Client: The target is a bacterial HTH hxlR-type domain-containing protein.

Target sequence: MASFDLLGRRWTLRIVCELSKEPLGFSELRRRASNMSKSVLSLRLHELVEAKVVHRDEASSAYSLTPLGKSLYLALEPLFTWSNEWAAALGADPDDSHHSEPA

Starting minibinder: PIKFSRAEIADVLDVYLEYYVMPIRSGASEEEIRRNRRKGEAELEHLAEEEGSPFAAAFLKQLRQ

Consultant: All structures here are computer models, and the binding effects are predicted from them rather than measured.

Client: The first round is p.Asp11Asn, in the binder's first helix. What happens?

Consultant: Predicted affinity falls, so the starting design stays. Binder Asp11 forms salt bridges with target Arg10 and Arg14. Asparagine is similar in size but neutral: it hydrogen-bonds to Arg10 and makes neither bridge. Binder Asp14 also loses its bridge to Arg10, suggesting that this patch needs negative charge.

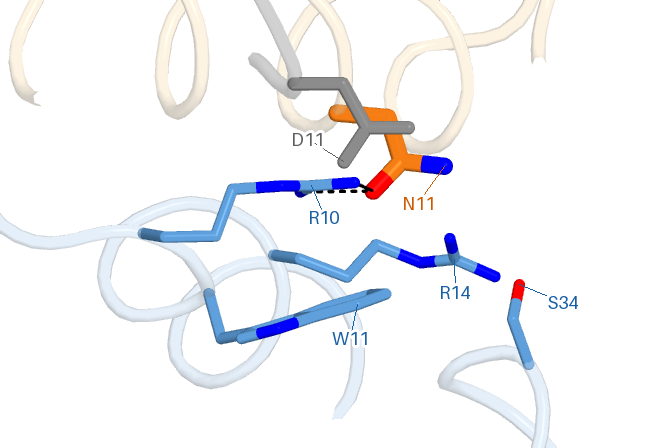
The p.Asp11Asn replacement, with the old side chain gray, the new one orange, and target Arg10, Trp11, Arg14 and Ser34 blue. These views use one predicted model apiece and draw its polar contacts as dashes; a bond that most other predictions lack is treated as absent in the text.

Client: What about p.Glu51Asp, in the second helix?

Consultant: Predicted affinity is about the same, and the replacement is not kept. Either side chain only grazes target Ser34, so shortening it while keeping the charge probably disturbs little.

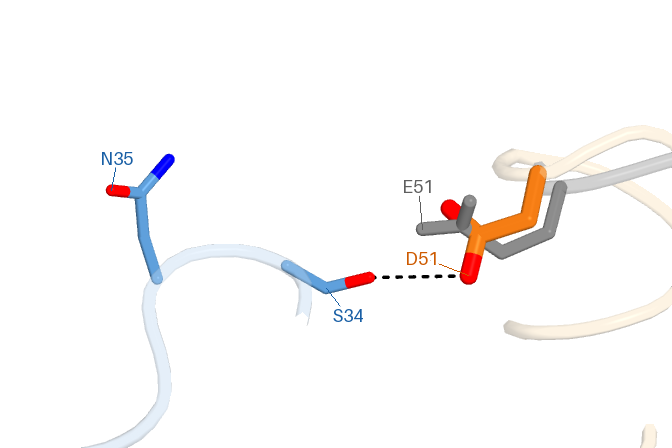
The p.Glu51Asp replacement beside target Ser34 and Asn35.

Client: And p.Glu18Arg, in the first helix?

Consultant: This is expected to be a far weaker binder. Binder Glu18 forms salt bridges with target Arg9 and Arg44, and hydrogen-bonds to the target backbone at Gly8 and Arg10. The arginine variant cannot be placed reliably, so its contacts are unknown, but repulsion between positive charges is a likely cause. Glu18 stays.

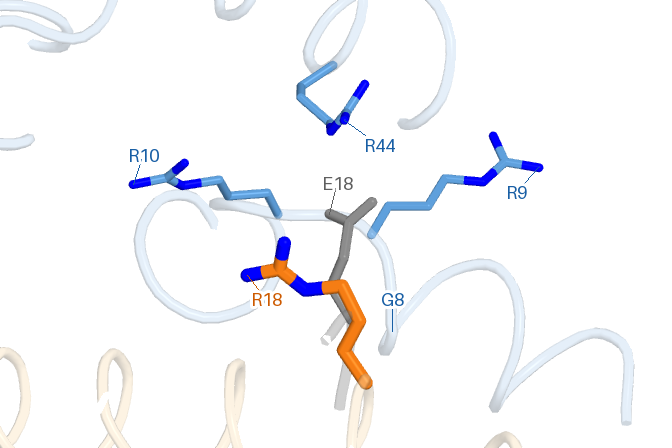
The p.Glu18Arg replacement with target Gly8, Arg9, Arg10 and Arg44.

Client: How does p.Ile2Gly fare, in the binder's opening loop?

Consultant: It is predicted to bind better and becomes the best design so far. Isoleucine rests against target Asp93 and Pro94, whereas glycine only brushes Pro94 and Asp95. Elsewhere, binder Ala10, Asp11 and Tyr16 gain contact with target Arg14, Arg10 and Trp86 respectively, while the third helix gives up some contact. A more flexible loop may let the first helix settle closer.

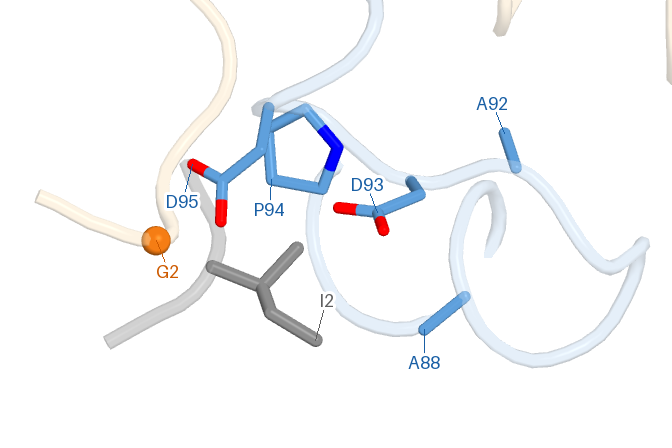
The p.Ile2Gly replacement near target Asp93, Pro94 and Asp95.

Client: What does the neighbouring p.Lys3Phe do?

Consultant: It is expected to hurt, so Lys3 stays. Both side chains lie against target Asn84, a polar partner with little to offer an aromatic ring. The binder's third helix gains contact, but its Ala10, Leu13 and Tyr16 lose contact with target Arg14, Leu13 and Trp86 respectively. That shift away from the first helix may be the cost.

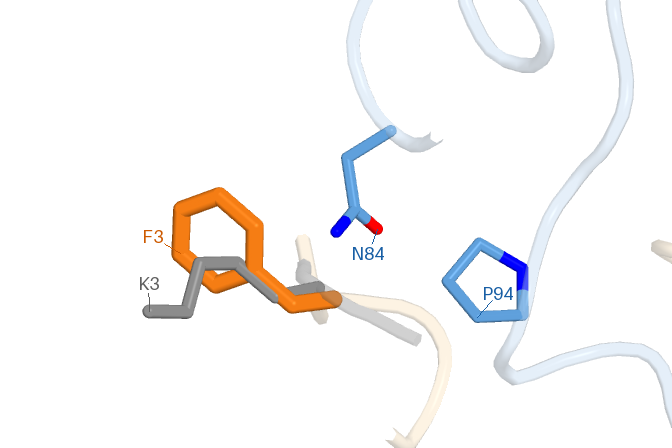
The p.Lys3Phe replacement with target Asn84 and Pro94.

Client: And p.Pro54Ala, in the third helix?

Consultant: Predicted affinity rises, and this replacement joins p.Ile2Gly in the best design so far. Proline touches target Asp96. Alanine keeps that contact and also meets target Ser97, hydrogen-bonding to it through the binder backbone. A small residue without proline's rigid ring plausibly fits this stretch of the target more closely.

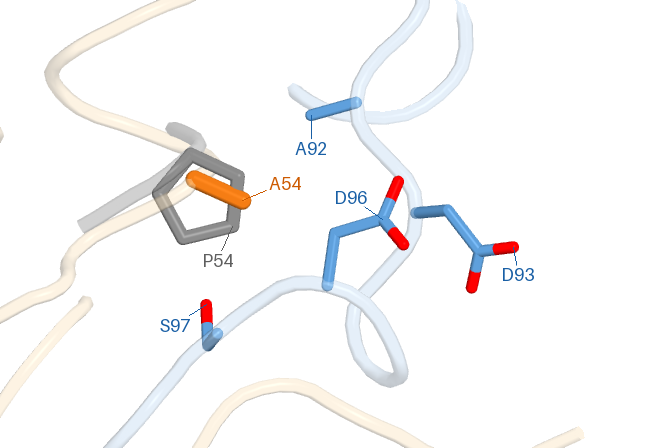
The p.Pro54Ala replacement with target Ala92, Asp93, Asp96 and Ser97.

Client: What comes of reversing a charge with p.Glu51Lys?

Consultant: The variant is predicted to bind worse and is dropped. In the best design so far, binder Glu51 hydrogen-bonds to target Ser34. Lysine instead makes a backbone hydrogen bond to target His99, and the first helix loses some packing against target Arg10 and Trp86. Positive charge may be unwelcome near this arginine-rich surface.

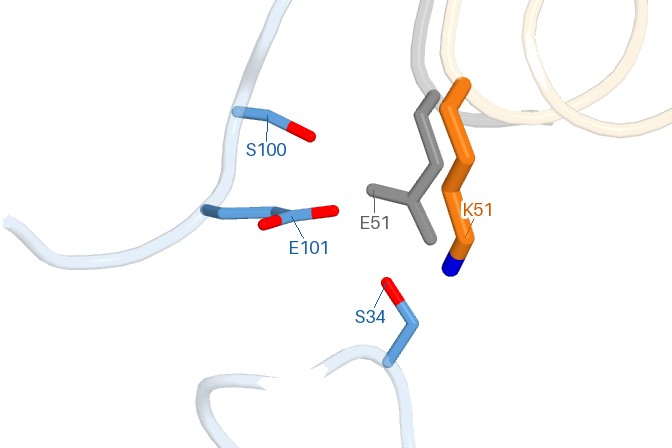
The p.Glu51Lys replacement with target Ser34, Ser100 and Glu101.

Client: How about p.Ser26Lys, toward the end of the first helix?

Consultant: It is expected to be a weaker binder, so Ser26 stays. Neither residue has a lasting contact with the target. Packing against target Arg10, Leu13 and Arg14 thins while the binder's third helix gains contact, but nothing at the replaced position explains why.

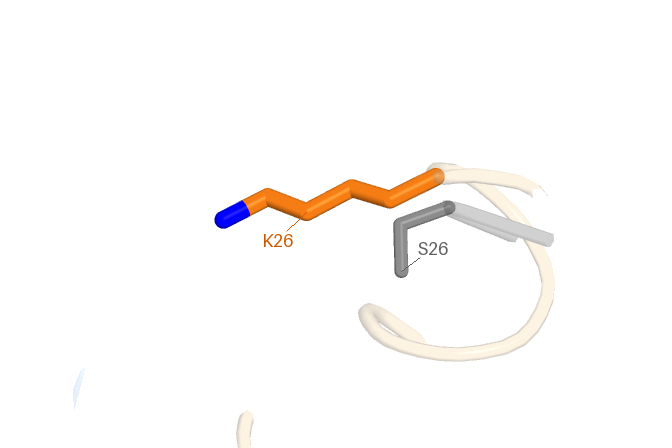
The p.Ser26Lys replacement, with no target residue near enough to draw.

Client: What about p.Pro1Ser, at the binder's amino terminus?

Consultant: Predicted affinity hardly moves, and Pro1 is retained. Neither residue engages the target steadily. Some first-helix contacts with target Arg10 and Trp86 disappear, a reminder that small packing changes need not alter the outcome.

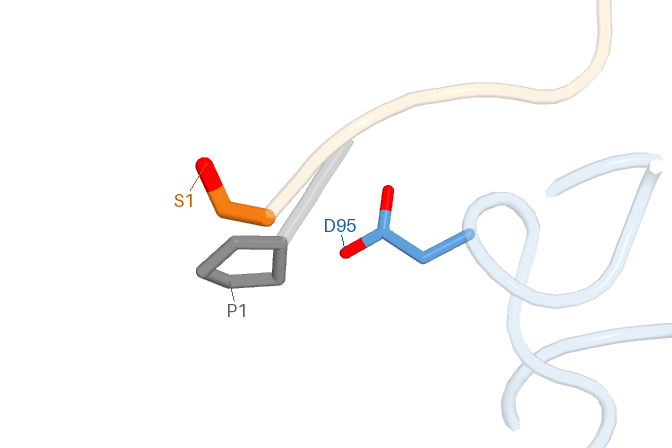
The p.Pro1Ser replacement near target Asp95.

Client: This round returns to the third helix with p.Ala54Thr. What happens?

Consultant: Predicted affinity falls, so Ala54 stays. Threonine keeps alanine's contacts with target Asp96 and Ser97, and adds hydrogen bonds to Ser97 and the backbone of target Asp93. Binder Asp11 and Leu13 lose some packing, but they also do with p.Pro1Ser, so the contacts do not explain the result. Threonine's branched side chain may suit the helix less well.

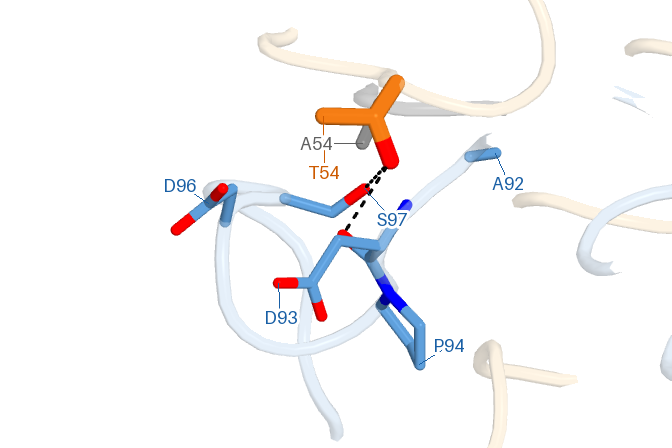
The p.Ala54Thr replacement with target Asp93, Asp96 and Ser97.

Client: What does p.Glu18Arg do when made on the best design so far?

Consultant: It is again predicted to bind far worse and is discarded. Glutamate's salt bridges to target Arg9 and Arg44 vanish, along with its hydrogen bonds to the target backbone. The new arginine lies against target Arg10, putting like charges together, and binder Asp11 loses its bridge to that residue. This supports the idea that the site needs an acid.

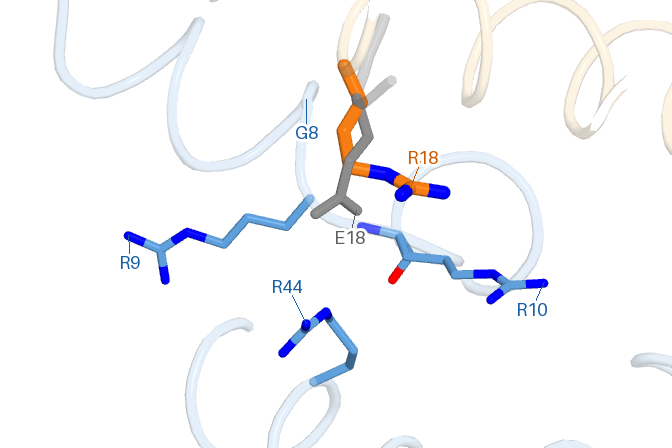
The p.Glu18Arg replacement among target Gly8, Arg9, Arg10 and Arg44.

Client: And p.Lys3Glu, in the opening loop?

Consultant: It is expected neither to help nor to hurt, and Lys3 stays. Glutamate touches target Asn84 just as lysine does. The sign of the charge seems unimportant here, and either flexible polar residue fares better than phenylalanine.

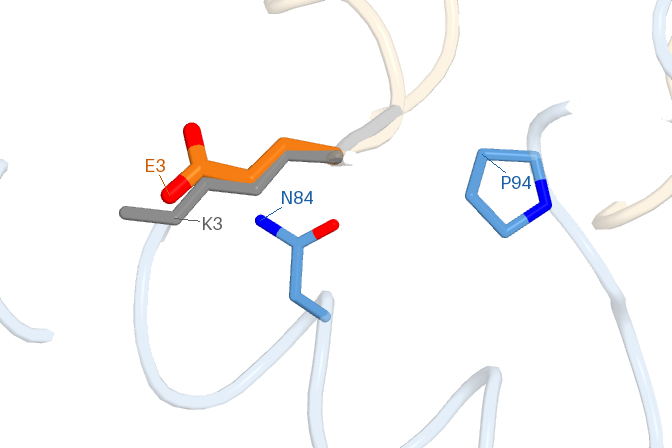
The p.Lys3Glu replacement with target Asn84 and Pro94.

Client: How does p.Glu51Asp fare on the best design so far?

Consultant: Predicted affinity is again essentially unchanged, so Glu51 remains. Aspartate gives up the hydrogen bond to target Ser34 and only skims target His98 and His99. That bond therefore looks dispensable, which makes charge a likelier explanation for the lysine result.

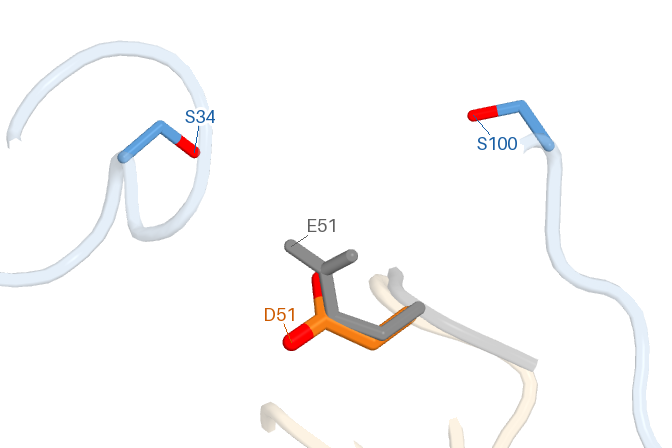
The p.Glu51Asp replacement with target Ser34 and Ser100.

Client: What about p.Ala42Ser, also in the second helix?

Consultant: It is predicted to bind about as well and is not carried forward. Neither residue keeps in contact with the target, so the added hydroxyl has no evident partner there.

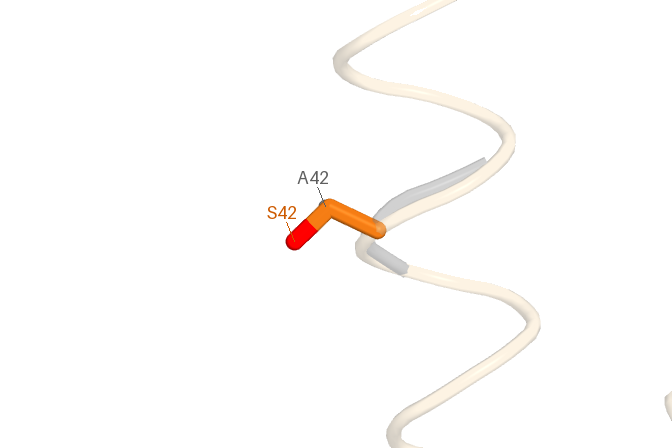
The p.Ala42Ser replacement, with no target residue close enough to show.

Client: Back in the first helix, what does p.Asp11Ala do?

Consultant: Predicted affinity falls sharply, and Asp11 stays. Aspartate lies against target Arg10 and Arg14 and pairs with both charges, while alanine scarcely reaches them. Binder Glu51 picks up a salt bridge to Arg14, and binder Glu8 a hydrogen bond to target His99, but these apparently cannot compensate.

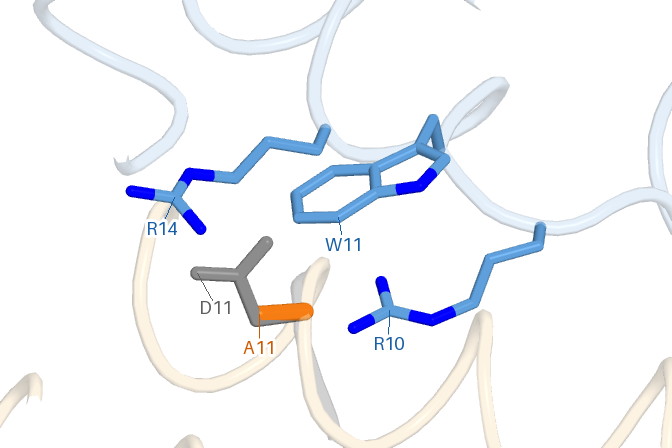
The p.Asp11Ala replacement with target Arg10, Trp11 and Arg14.

Client: And p.Tyr19Lys, further along that helix?

Consultant: That replacement is expected to hurt and is not kept. Binder Tyr19 leans on target Arg10, whereas lysine finds no stable target contact. Binder Ala10, Asp11 and Leu13 also lose packing, although the other helices gain some. An aromatic ring is probably a better neighbour for arginine than another positive charge is.

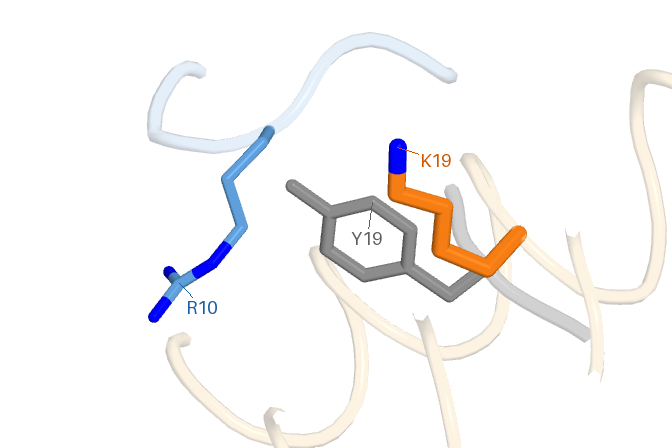
The p.Tyr19Lys replacement beside target Arg10.

Client: What is the outcome of p.Asp11Pro?

Consultant: The variant is expected to be a much weaker binder and is set aside. Proline still touches target Arg14 but makes neither of aspartate's salt bridges, and a new bridge from binder Glu51 to Arg14 does not rescue it. Lacking a backbone amide hydrogen, proline may also distort the helix.

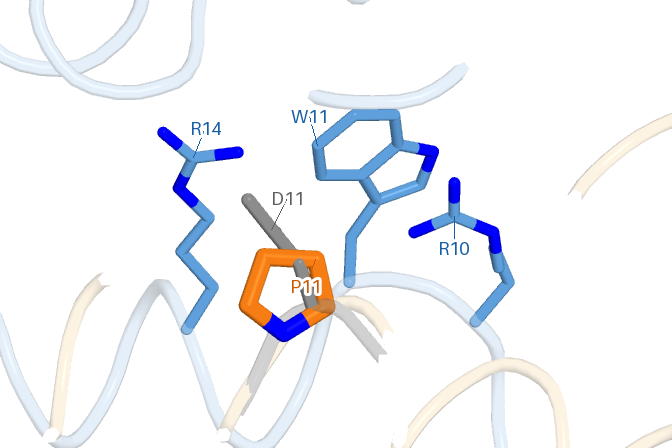
The p.Asp11Pro replacement with target Arg10, Trp11 and Arg14.

Client: And p.Asp11Arg?

Consultant: It is predicted to bind far worse, so Asp11 is retained. No dependable bound arrangement emerges, leaving no new contacts to inspect. Presumably, aspartate's attraction to target Arg10 and Arg14 turns into repulsion. Every replacement tried here removes the negative charge, and every one lowers predicted affinity.

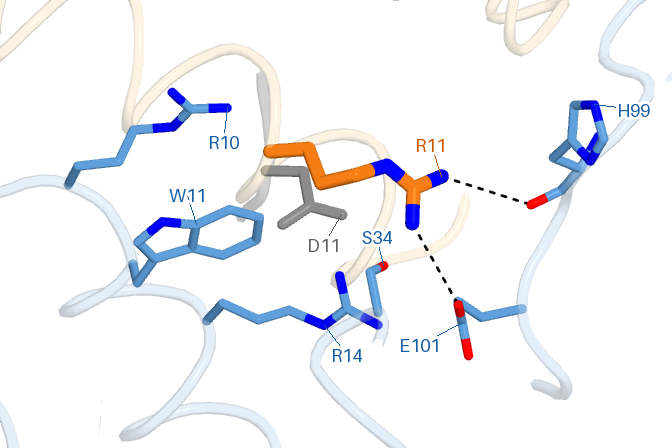
The p.Asp11Arg replacement with target Arg10, Trp11, Arg14 and Ser34.

Client: Which design is best overall?

Consultant: The one carrying p.Ile2Gly/p.Pro54Ala. It is expected to be a far stronger binder than the starting design, and its interface is modelled with confidence.

Final sequence: PGKFSRAEIADVLDVYLEYYVMPIRSGASEEEIRRNRRKGEAELEHLAEEEGSAFAAAFLKQLRQ

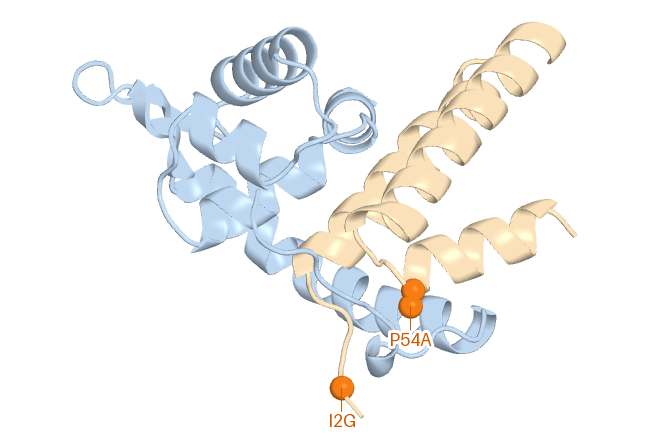
The whole final complex, with the target pale blue, the binder pale orange and the p.Ile2Gly/p.Pro54Ala positions as orange spheres.

Client: So what does this target want from a binder?

Consultant: Above all, the predictions favor acidic side chains facing its arginines: binder Asp11 against target Arg10 and Arg14, and binder Glu18 against target Arg9 and Arg44. Binder Asp14 and Glu43 also pair with target Arg10, and binder Arg6 with target Glu77, though no round tests those positions.

The models add a hydrophobic face, likewise untested. Binder Phe4 meets target Ala87 and Pro94, binder Ile9 meets target Phe80, and binder Leu13, Tyr16, Phe55 and Phe59 gather around target Trp86.

Elsewhere on the binder, the predictions favor small residues near the target's carboxy-terminal stretch, with glycine at position 2 and alanine at 54. They also prefer a flexible polar residue to phenylalanine at 3, tyrosine to lysine at 19, and either acid to lysine at 51. They argue against proline or threonine at 54 and, for unclear reasons, lysine at 26. Their strongest warning is against giving up the negative charge at 11 or reversing it at 18.